The surface to be covered belongs to an ABC transporter ATP-binding protein from Actinomycetes, possibly a single domain of it. Proteins of this family use ATP to power transport across membranes. The covered face mixes oily side chains with acidic and basic ones, and it offers strand backbone that a binder can pair with. The binder is a 65-residue minibinder. Its structures and every outcome below are computed: each shift in affinity is a model's forecast, and no experiment has tested it.

Target sequence: MRDIDGDELMSRLSIVFQDVYLFEGTIEDNVRLGRPDATKEEVRRAATAARLDEVVARLPQGWDTEVGEGGAALSGGERQRVSIARALLKDAPVLLLDEATSALDPESEQAVQEGLDRLMRGRTVVMVAHRLHTVRDADTIAFLEDGRIVESGTHQELLERDGKYAAFWKIATHQPA
Starting binder sequence: RSFAARLQEVLDEFLREREDPRDAFDGVAIVVFRNDDDDDDDEEVVEAFLLALAYLAYRYYRRRR

Backbone model:
């Protein structure tokens, strides 16, 4: 039986979502949310690891670019790089991901994936999955329905079981021929 | 004492102490990756799963407000 308070729980968690919300402020302000007392150099190192430096280099106001409500519009991939940089800066032991969709252009998708690969290194990763390729390599899948884990195991085990997970998979990927 | 049984215990305990947020978890696939360097520490994975549940419940309640 475990006893974890809510503040300690949140301090151990980095979160990266496909629908990244940027707060009012600069790009640098948004990255620093991961660790507010970080130095400028630490922020820039995290940003470079997420390939966010390339985005900043293309913006006329650079790191001082205002974003969020009323600010400059960043693309989905650019926003995700901000989120990845924030997570790298926080350096929490647990990473919670909500899987990115295919809404990104190919170049942004490559950059985001490289950043995620760096972020996942050395951490426990828990992901809400939406893609076949993601679930195929997972160490453990927990499929939830009606407040229960109705099936759990590896992708192959659950397909062989041919239960609710397998049925869900057919719907998510298309009708069979 | 399987790993799956431990995850179910965590889910059951989570739901026991809250209003029923079952809709927050309906049709959800939560997957876990362990780093190649991990010692297969089940306790860390169980904790990460609990964090995922807490987060999903939080999102659910925020959306309902």

In the starting model, the binder's strand, residues 27 to 33, pairs through its backbone with two stretches of the target, 125 to 129 and 139 to 144. Binder Val31 and Phe33 also pack into an oily area that includes target Met127, Val125 and Ala138. On the binder's second helix, Tyr55 rests against target Ile15, Phe17 and Leu96, while Arg59 forms a salt bridge with target Asp98. On its first helix, Leu11 packs on target Arg148 and Ile149. The loop before the strand is less comfortable, because binder Asp26 sits close to target Glu145, and both are negative.

Each mutant below is compared with the working design, the best version so far. A useful exercise is to guess each outcome from the mutation alone before reading on.

## Asp38

The first mutant has tyrosine in place of Asp38, in a binder loop. Predicted affinity falls sharply, so the starting design remains the working design. Asp38 makes only slight contact with target Thr124, and with tyrosine the model no longer settles on a reliable way of docking. Tyrosine is much larger than aspartate and lacks its charge, so poor accommodation of the bulky ring is a possible reason, though the contacts don't show it.

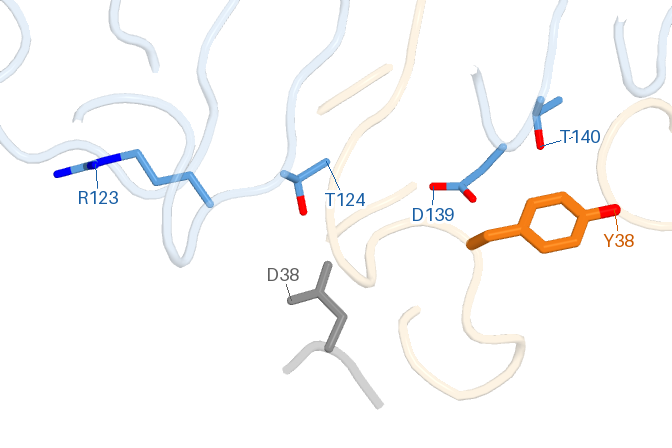
Tyrosine in place of binder Asp38 (old side chain gray, new one orange), laid onto the earlier design's pose, with target Arg123, Thr124, Asp139 and Thr140 in blue. Throughout, dashed lines are the polar contacts of just the one model drawn; the text goes by what most predictions agree on, which may be fewer bonds.

## Phe3, Val32 and Leu53

This mutant combines histidine in place of Phe3, methionine in place of Val32 and phenylalanine in place of Leu53. Together they are predicted to be harmful, and the working design stands. Phe3, on the first helix, packs on target Thr140. Val32, in the strand, pairs through its backbone with target Asp139 and Thr140, and Leu53, on the second helix, lightly touches target Leu144. The mutant's docking is uncertain, so its new contacts can't be read. Swapping oily Phe3 for more polar histidine may contribute, but nothing here separates the three mutations.

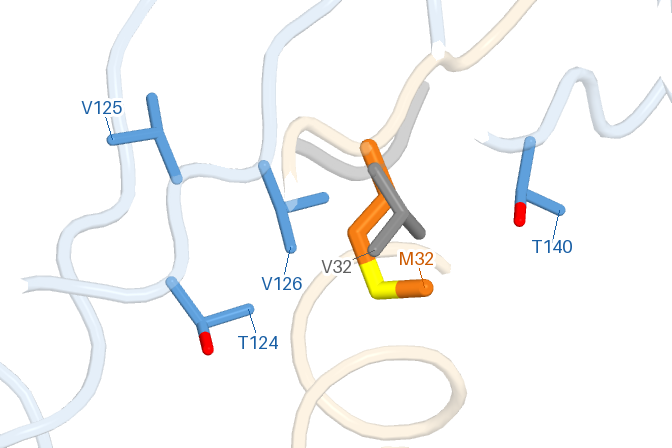
Methionine in place of binder Val32, with target Thr124, Val125, Val126 and Thr140.

## Asn35

Here arginine stands in place of Asn35, in the loop after the strand. Predicted affinity rises, and the mutant becomes the working design. Asn35 packs only on target Gly122. Arg35 packs on target Gly122, Arg123 and Thr124, and its backbone also hydrogen-bonds to Thr124. The likely reason is size: a longer side chain can cover more of this part of the target.

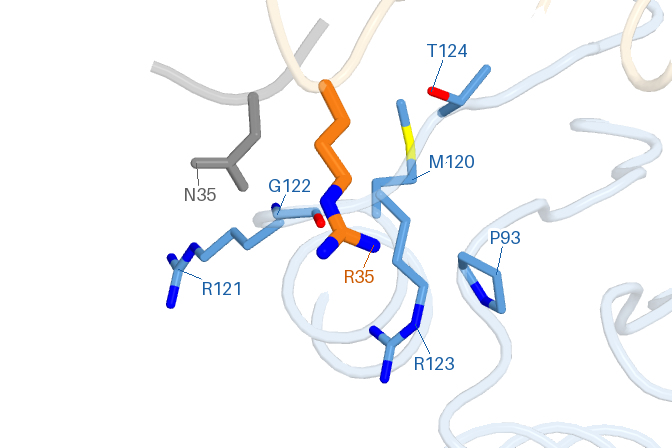
Arginine in place of binder Asn35, with target Pro93, Met120, Arg121, Gly122, Arg123 and Thr124.

## Asp26, Arg35 and Val45

The next mutant carries threonine in place of Asp26, threonine in place of the new Arg35, and isoleucine in place of Val45. The set is predicted to be helpful, and all three mutations are carried forward. Thr26 keeps the side-chain hydrogen bond to the backbone of target Asp146 and now packs on target Glu145. Ile45, on the second helix, packs on target Thr124, which valine only grazes. Thr35, by contrast, keeps just the contact with target Arg123, giving up the backbone hydrogen bond to Thr124. Nearby, binder Phe25 gains backbone pairing with target Asp146 and Gly147, while binder Ile30 loses its packing on target Leu144. Removing a negative charge beside acidic target residues may help, but the gain belongs to the set.

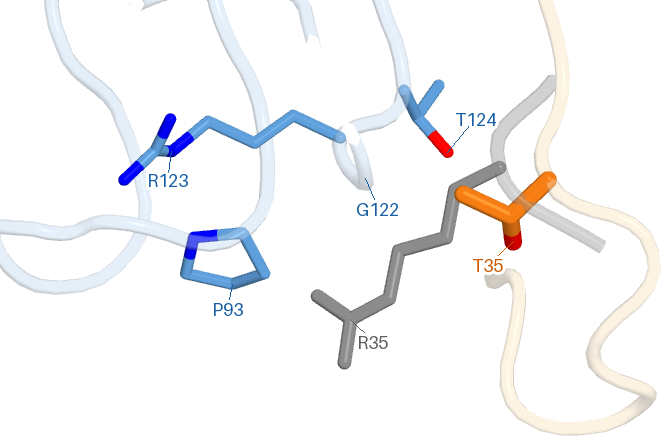
Threonine in place of binder Arg35, with target Pro93, Gly122, Arg123 and Thr124.

## Leu15, Val28 and Arg63

Now glutamine replaces Leu15, alanine replaces Val28 and tryptophan replaces Arg63. Predicted affinity drops by a large margin, and the working design is unchanged. Leu15, on the first helix, packs on target Gly147. Val28 pairs with target Leu144 through its backbone, and Arg63, near the end of the second helix, has no steady partner on the target. The mutant gives no dependable pose. Two of the swaps trim or polarize oily side chains, which may weaken the fit, yet the blame can't be divided among the three.

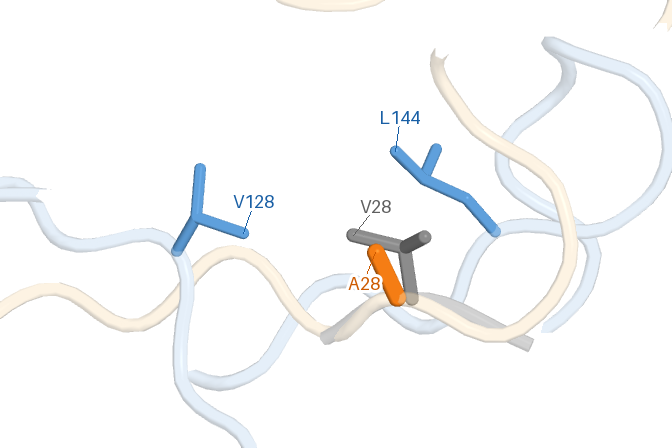
Alanine in place of binder Val28, with target Val128 and Leu144.

## Tyr55

A single mutation puts glutamate in place of Tyr55, on the second helix. It is predicted to be very harmful, and tyrosine stays. In the working design, Tyr55 packs on target Phe17 and Asp98 and hydrogen-bonds to Asp98. Glu55 still packs on Phe17 but loses both contacts with Asp98. Charge offers a plain explanation: glutamate and aspartate are both negative, so they should repel each other. Elsewhere, binder Leu56 also loses its packing on target Val128.

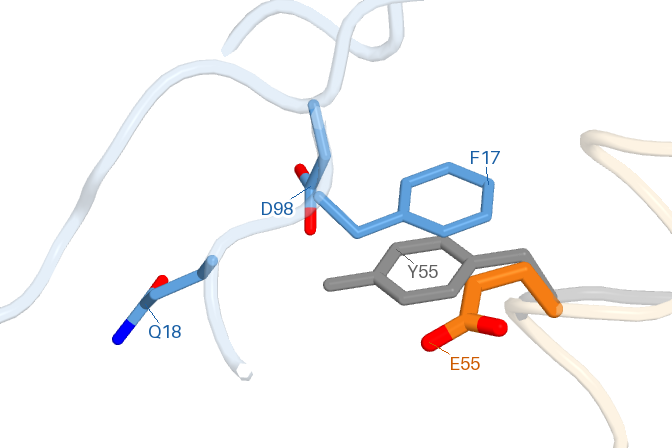
Glutamate in place of binder Tyr55, with target Phe17, Gln18 and Asp98.

## Ala29

Glycine in place of Ala29, in the middle of the strand, is the only change in this mutant. Predicted affinity falls steeply, and the working design keeps its alanine. Ala29 pairs with target Ala129, backbone to backbone. Glycine also has the backbone needed for such pairing, so the listed contact doesn't explain the loss. What the model shows is a docking it can no longer place with confidence. The mutation removes only a methyl group, which suggests that this small side chain matters to the strand.

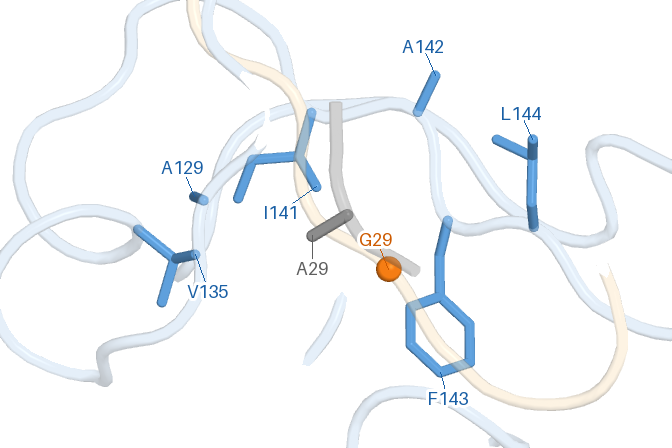
Glycine in place of binder Ala29, laid onto the earlier design's pose, with target Ala129, Val135, Ile141, Ala142, Phe143 and Leu144.

## Val28 and Ala29

This mutant pairs leucine in place of Val28 with glycine in place of Ala29. The two are predicted to be very harmful together, and neither is kept. Both residues pair through their backbones, Val28 with target Leu144 and Ala29 with target Ala129, and the mutant has no trustworthy pose. Glycine at 29 is already costly by itself in the model, so this result says little about leucine at 28.

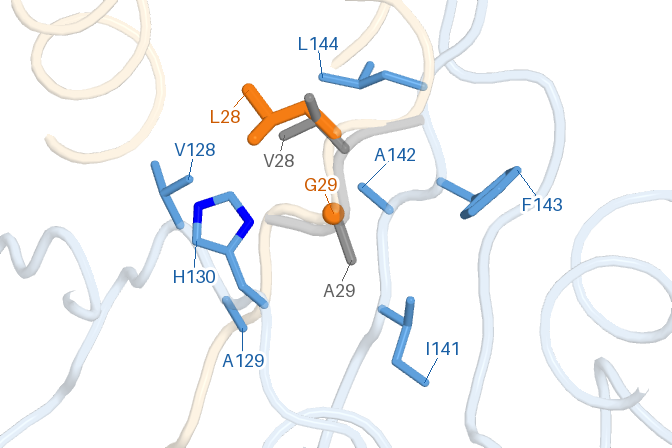
Leucine in place of binder Val28 and glycine in place of binder Ala29, with target Val128, Ala129, His130, Ile141, Ala142, Phe143 and Leu144.

## Ala4 and Ala29

Leucine in place of Ala4 joins glycine in place of Ala29. Again predicted affinity falls far below that of the working design, which is retained. Ala4, on the first helix, makes only a slight contact with target Ser152. The larger, oilier leucine might have been expected to add contact there, but the docking is too uncertain to show any. Whatever leucine does, it doesn't rescue the glycine mutant.

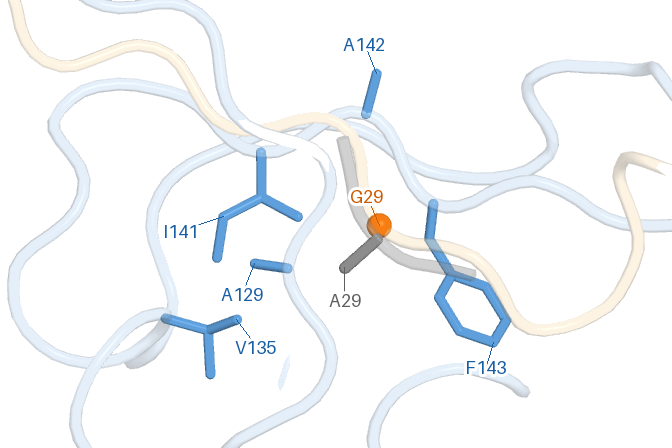
Glycine in place of binder Ala29, with target Ala129, Val135, Ile141, Ala142 and Phe143.

## Phe3, Phe25 and Phe49

Three phenylalanines change at once: leucine in place of Phe3, methionine in place of Phe25 and tryptophan in place of Phe49. The outcome is a large predicted loss, and the working design holds. Phe3 no longer has a steady target contact in the working design, and Phe49 only brushes target Val126 and Ile149. Phe25 does more, packing on target Leu144 while its backbone pairs with target Glu145, Asp146 and Gly147. The mutant's pose is unreliable. Loss of the aromatic ring at 25 is a plausible cause, but it isn't isolated.

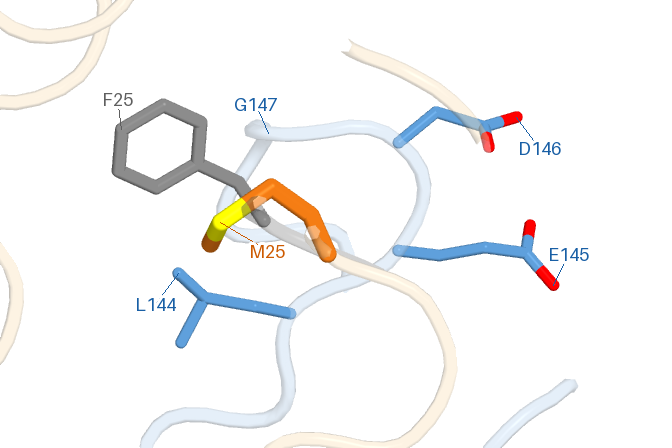
Methionine in place of binder Phe25, with target Leu144, Glu145, Asp146 and Gly147.

## Ala29 and Glu44

Glycine in place of Ala29 comes this time with leucine in place of Glu44, on the second helix. Predicted affinity is much lower, and both mutations are dropped. Glu44 packs on target Leu9, Arg12 and Val94 and forms a salt bridge with Arg12. Leu44 keeps the packing but, being uncharged, cannot keep the salt bridge. The whole pose also shifts: Gly29 pairs with target Leu144 instead of Ala129, and binder Phe25 loses its pairing with target Glu145 and Asp146. Since the glycine is predicted to be harmful alone, the cost of leucine at 44 remains open.

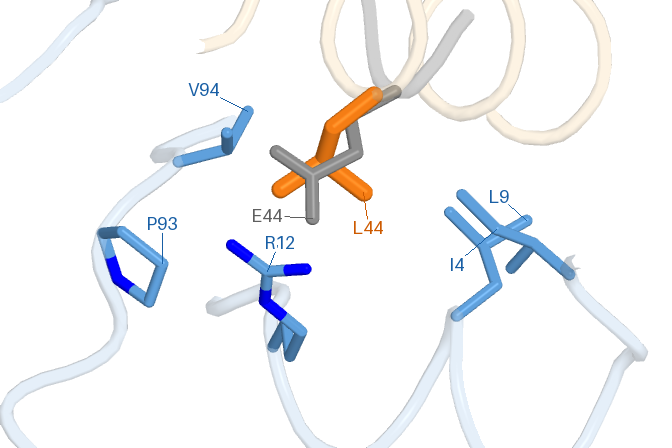
Leucine in place of binder Glu44, with target Ile4, Leu9, Arg12, Pro93 and Val94.

## Phe33 and Ala48

Asparagine takes the place of Phe33, at the end of the strand, and valine that of Ala48, on the second helix. The pair is predicted to be very harmful, so the working design carries on. Phe33 packs on target Met120, Val125, Thr134, Asp137 and Ala138 and pairs with Val125 through its backbone. Ala48 packs on target Val126. No clear pose survives. Asparagine is smaller and polar, a poor substitute for a ring in largely oily surroundings, though valine at 48 may share the blame.

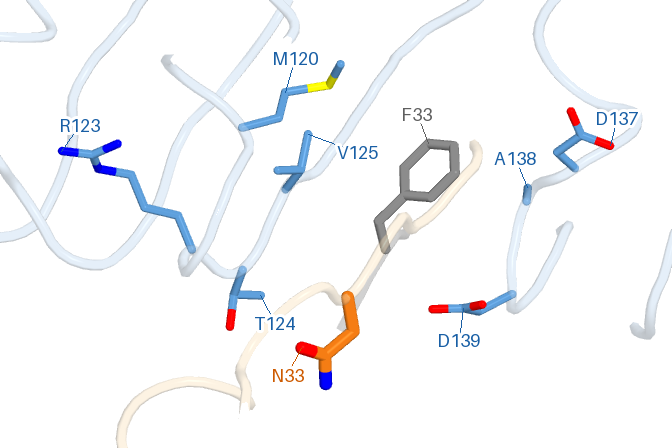
Asparagine in place of binder Phe33, with target Met120, Arg123, Thr124, Val125, Asp137, Ala138 and Asp139.

## Val28

Leucine in place of Val28 is now modelled alone. Predicted affinity falls sharply, and valine stays in the working design. Leu28 keeps the backbone pairing with target Leu144 and even adds packing on target Val128. Meanwhile, binder Phe25 loses its backbone pairing with target Glu145 and Asp146. The extra bulk of leucine may disturb the neighboring loop, at a cost greater than the new contact repays.

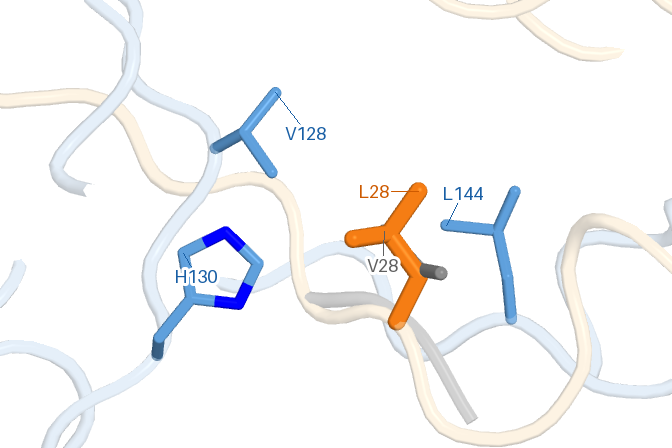
Leucine in place of binder Val28, with target Val128, His130 and Leu144.

## Phe25, Phe33 and Glu47

This mutant has glutamate in place of Phe25, methionine in place of Phe33 and arginine in place of Glu47. It is predicted to bind far more weakly, and the working design is untouched. Phe25 and Phe33 hold the contacts already described, and Glu47, on the second helix, packs on target Leu9. The model finds no convincing pose for the mutant. Glutamate at 25 would bring a negative charge toward target Glu145 and Asp146, a likely source of trouble, but the three effects can't be separated.

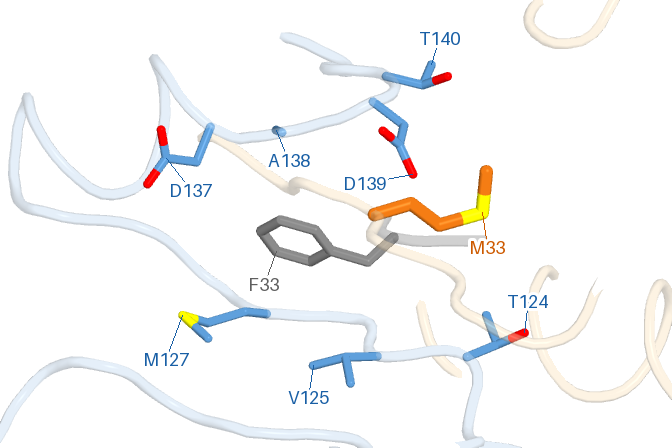
Methionine in place of binder Phe33, with target Thr124, Val125, Met127, Ala138, Asp137, Asp139 and Thr140.

## Arg1 and Val32

Proline in place of Arg1 is combined with isoleucine in place of Val32. Predicted affinity rises, and both mutations enter the working design. Residue 1 has no steady target contact before or after. Ile32 keeps the backbone pairing with target Asp139 and Thr140 and adds packing on Thr140, while binder Leu11 gains packing on target Ile149. Isoleucine is slightly larger than valine and just as oily, which fits the added contact, although proline's share is unknown.

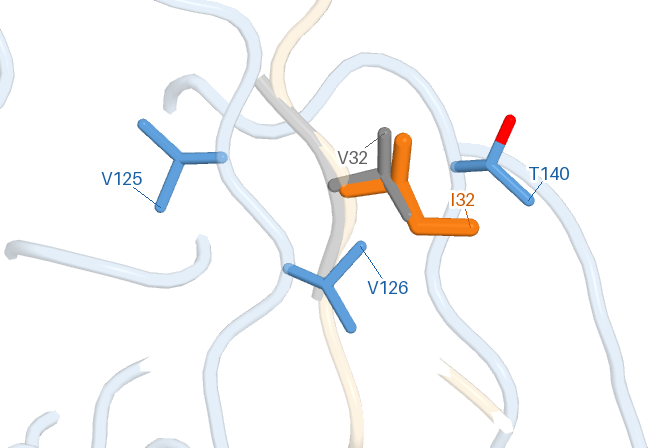
Isoleucine in place of binder Val32, with target Val125, Val126 and Thr140.

## What this target wants from a binder

This last mutant is the overall best, and its predicted affinity is far above that of the starting design. It differs at five positions: Pro1, Thr26, Ile32, Thr35 and Ile45.

Final binder sequence: PSFAARLQEVLDEFLREREDPRDAFTGVAIVIFRTDDDDDDDEEIVEAFLLALAYLAYRYYRRRR

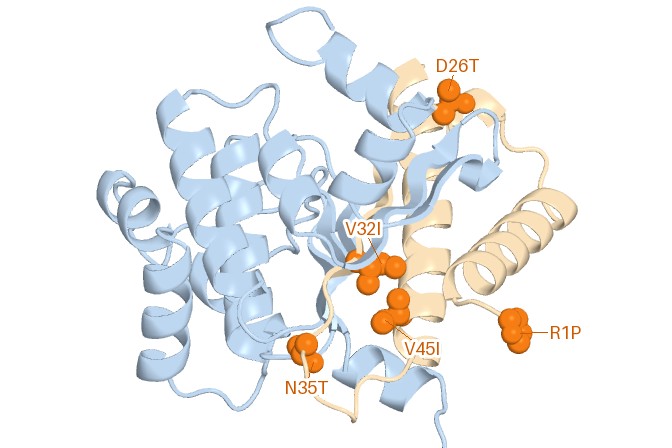
The whole final complex, target pale blue and binder pale orange, with the side chains that differ from the start shown as orange spheres.

The predictions favor protecting the strand first. Its backbone pairing runs along residues 27 to 33, and small changes there can be costly: glycine at 29 and leucine at 28 are each predicted to be very harmful alone. Position 32 seems to accept a slightly larger oily side chain, isoleucine, whereas methionine appears only in a losing set.

Phenylalanine is the favored choice at 25 and 33, beside target Leu144 and in the oily area around target Val125 and Ala138. Every replacement tried at either position loses, but always in company, so this advice is provisional.

Charge should complement the target. Near target Asp98, the model favors Tyr55 and Arg59, and an acid at 55 is predicted to be very harmful. Near target Arg12, Glu44 supplies a matching negative charge, though its worth isn't isolated. Beside target Glu145 and Asp146, an uncharged threonine at 26 looks preferable to aspartate, again from a combined result.

The loop after the strand is more mixed. At 35, arginine is predicted to be helpful on its own, yet threonine later replaces it within a winning set, so contact count alone is a poor guide. At 38, a bulky tyrosine is best avoided.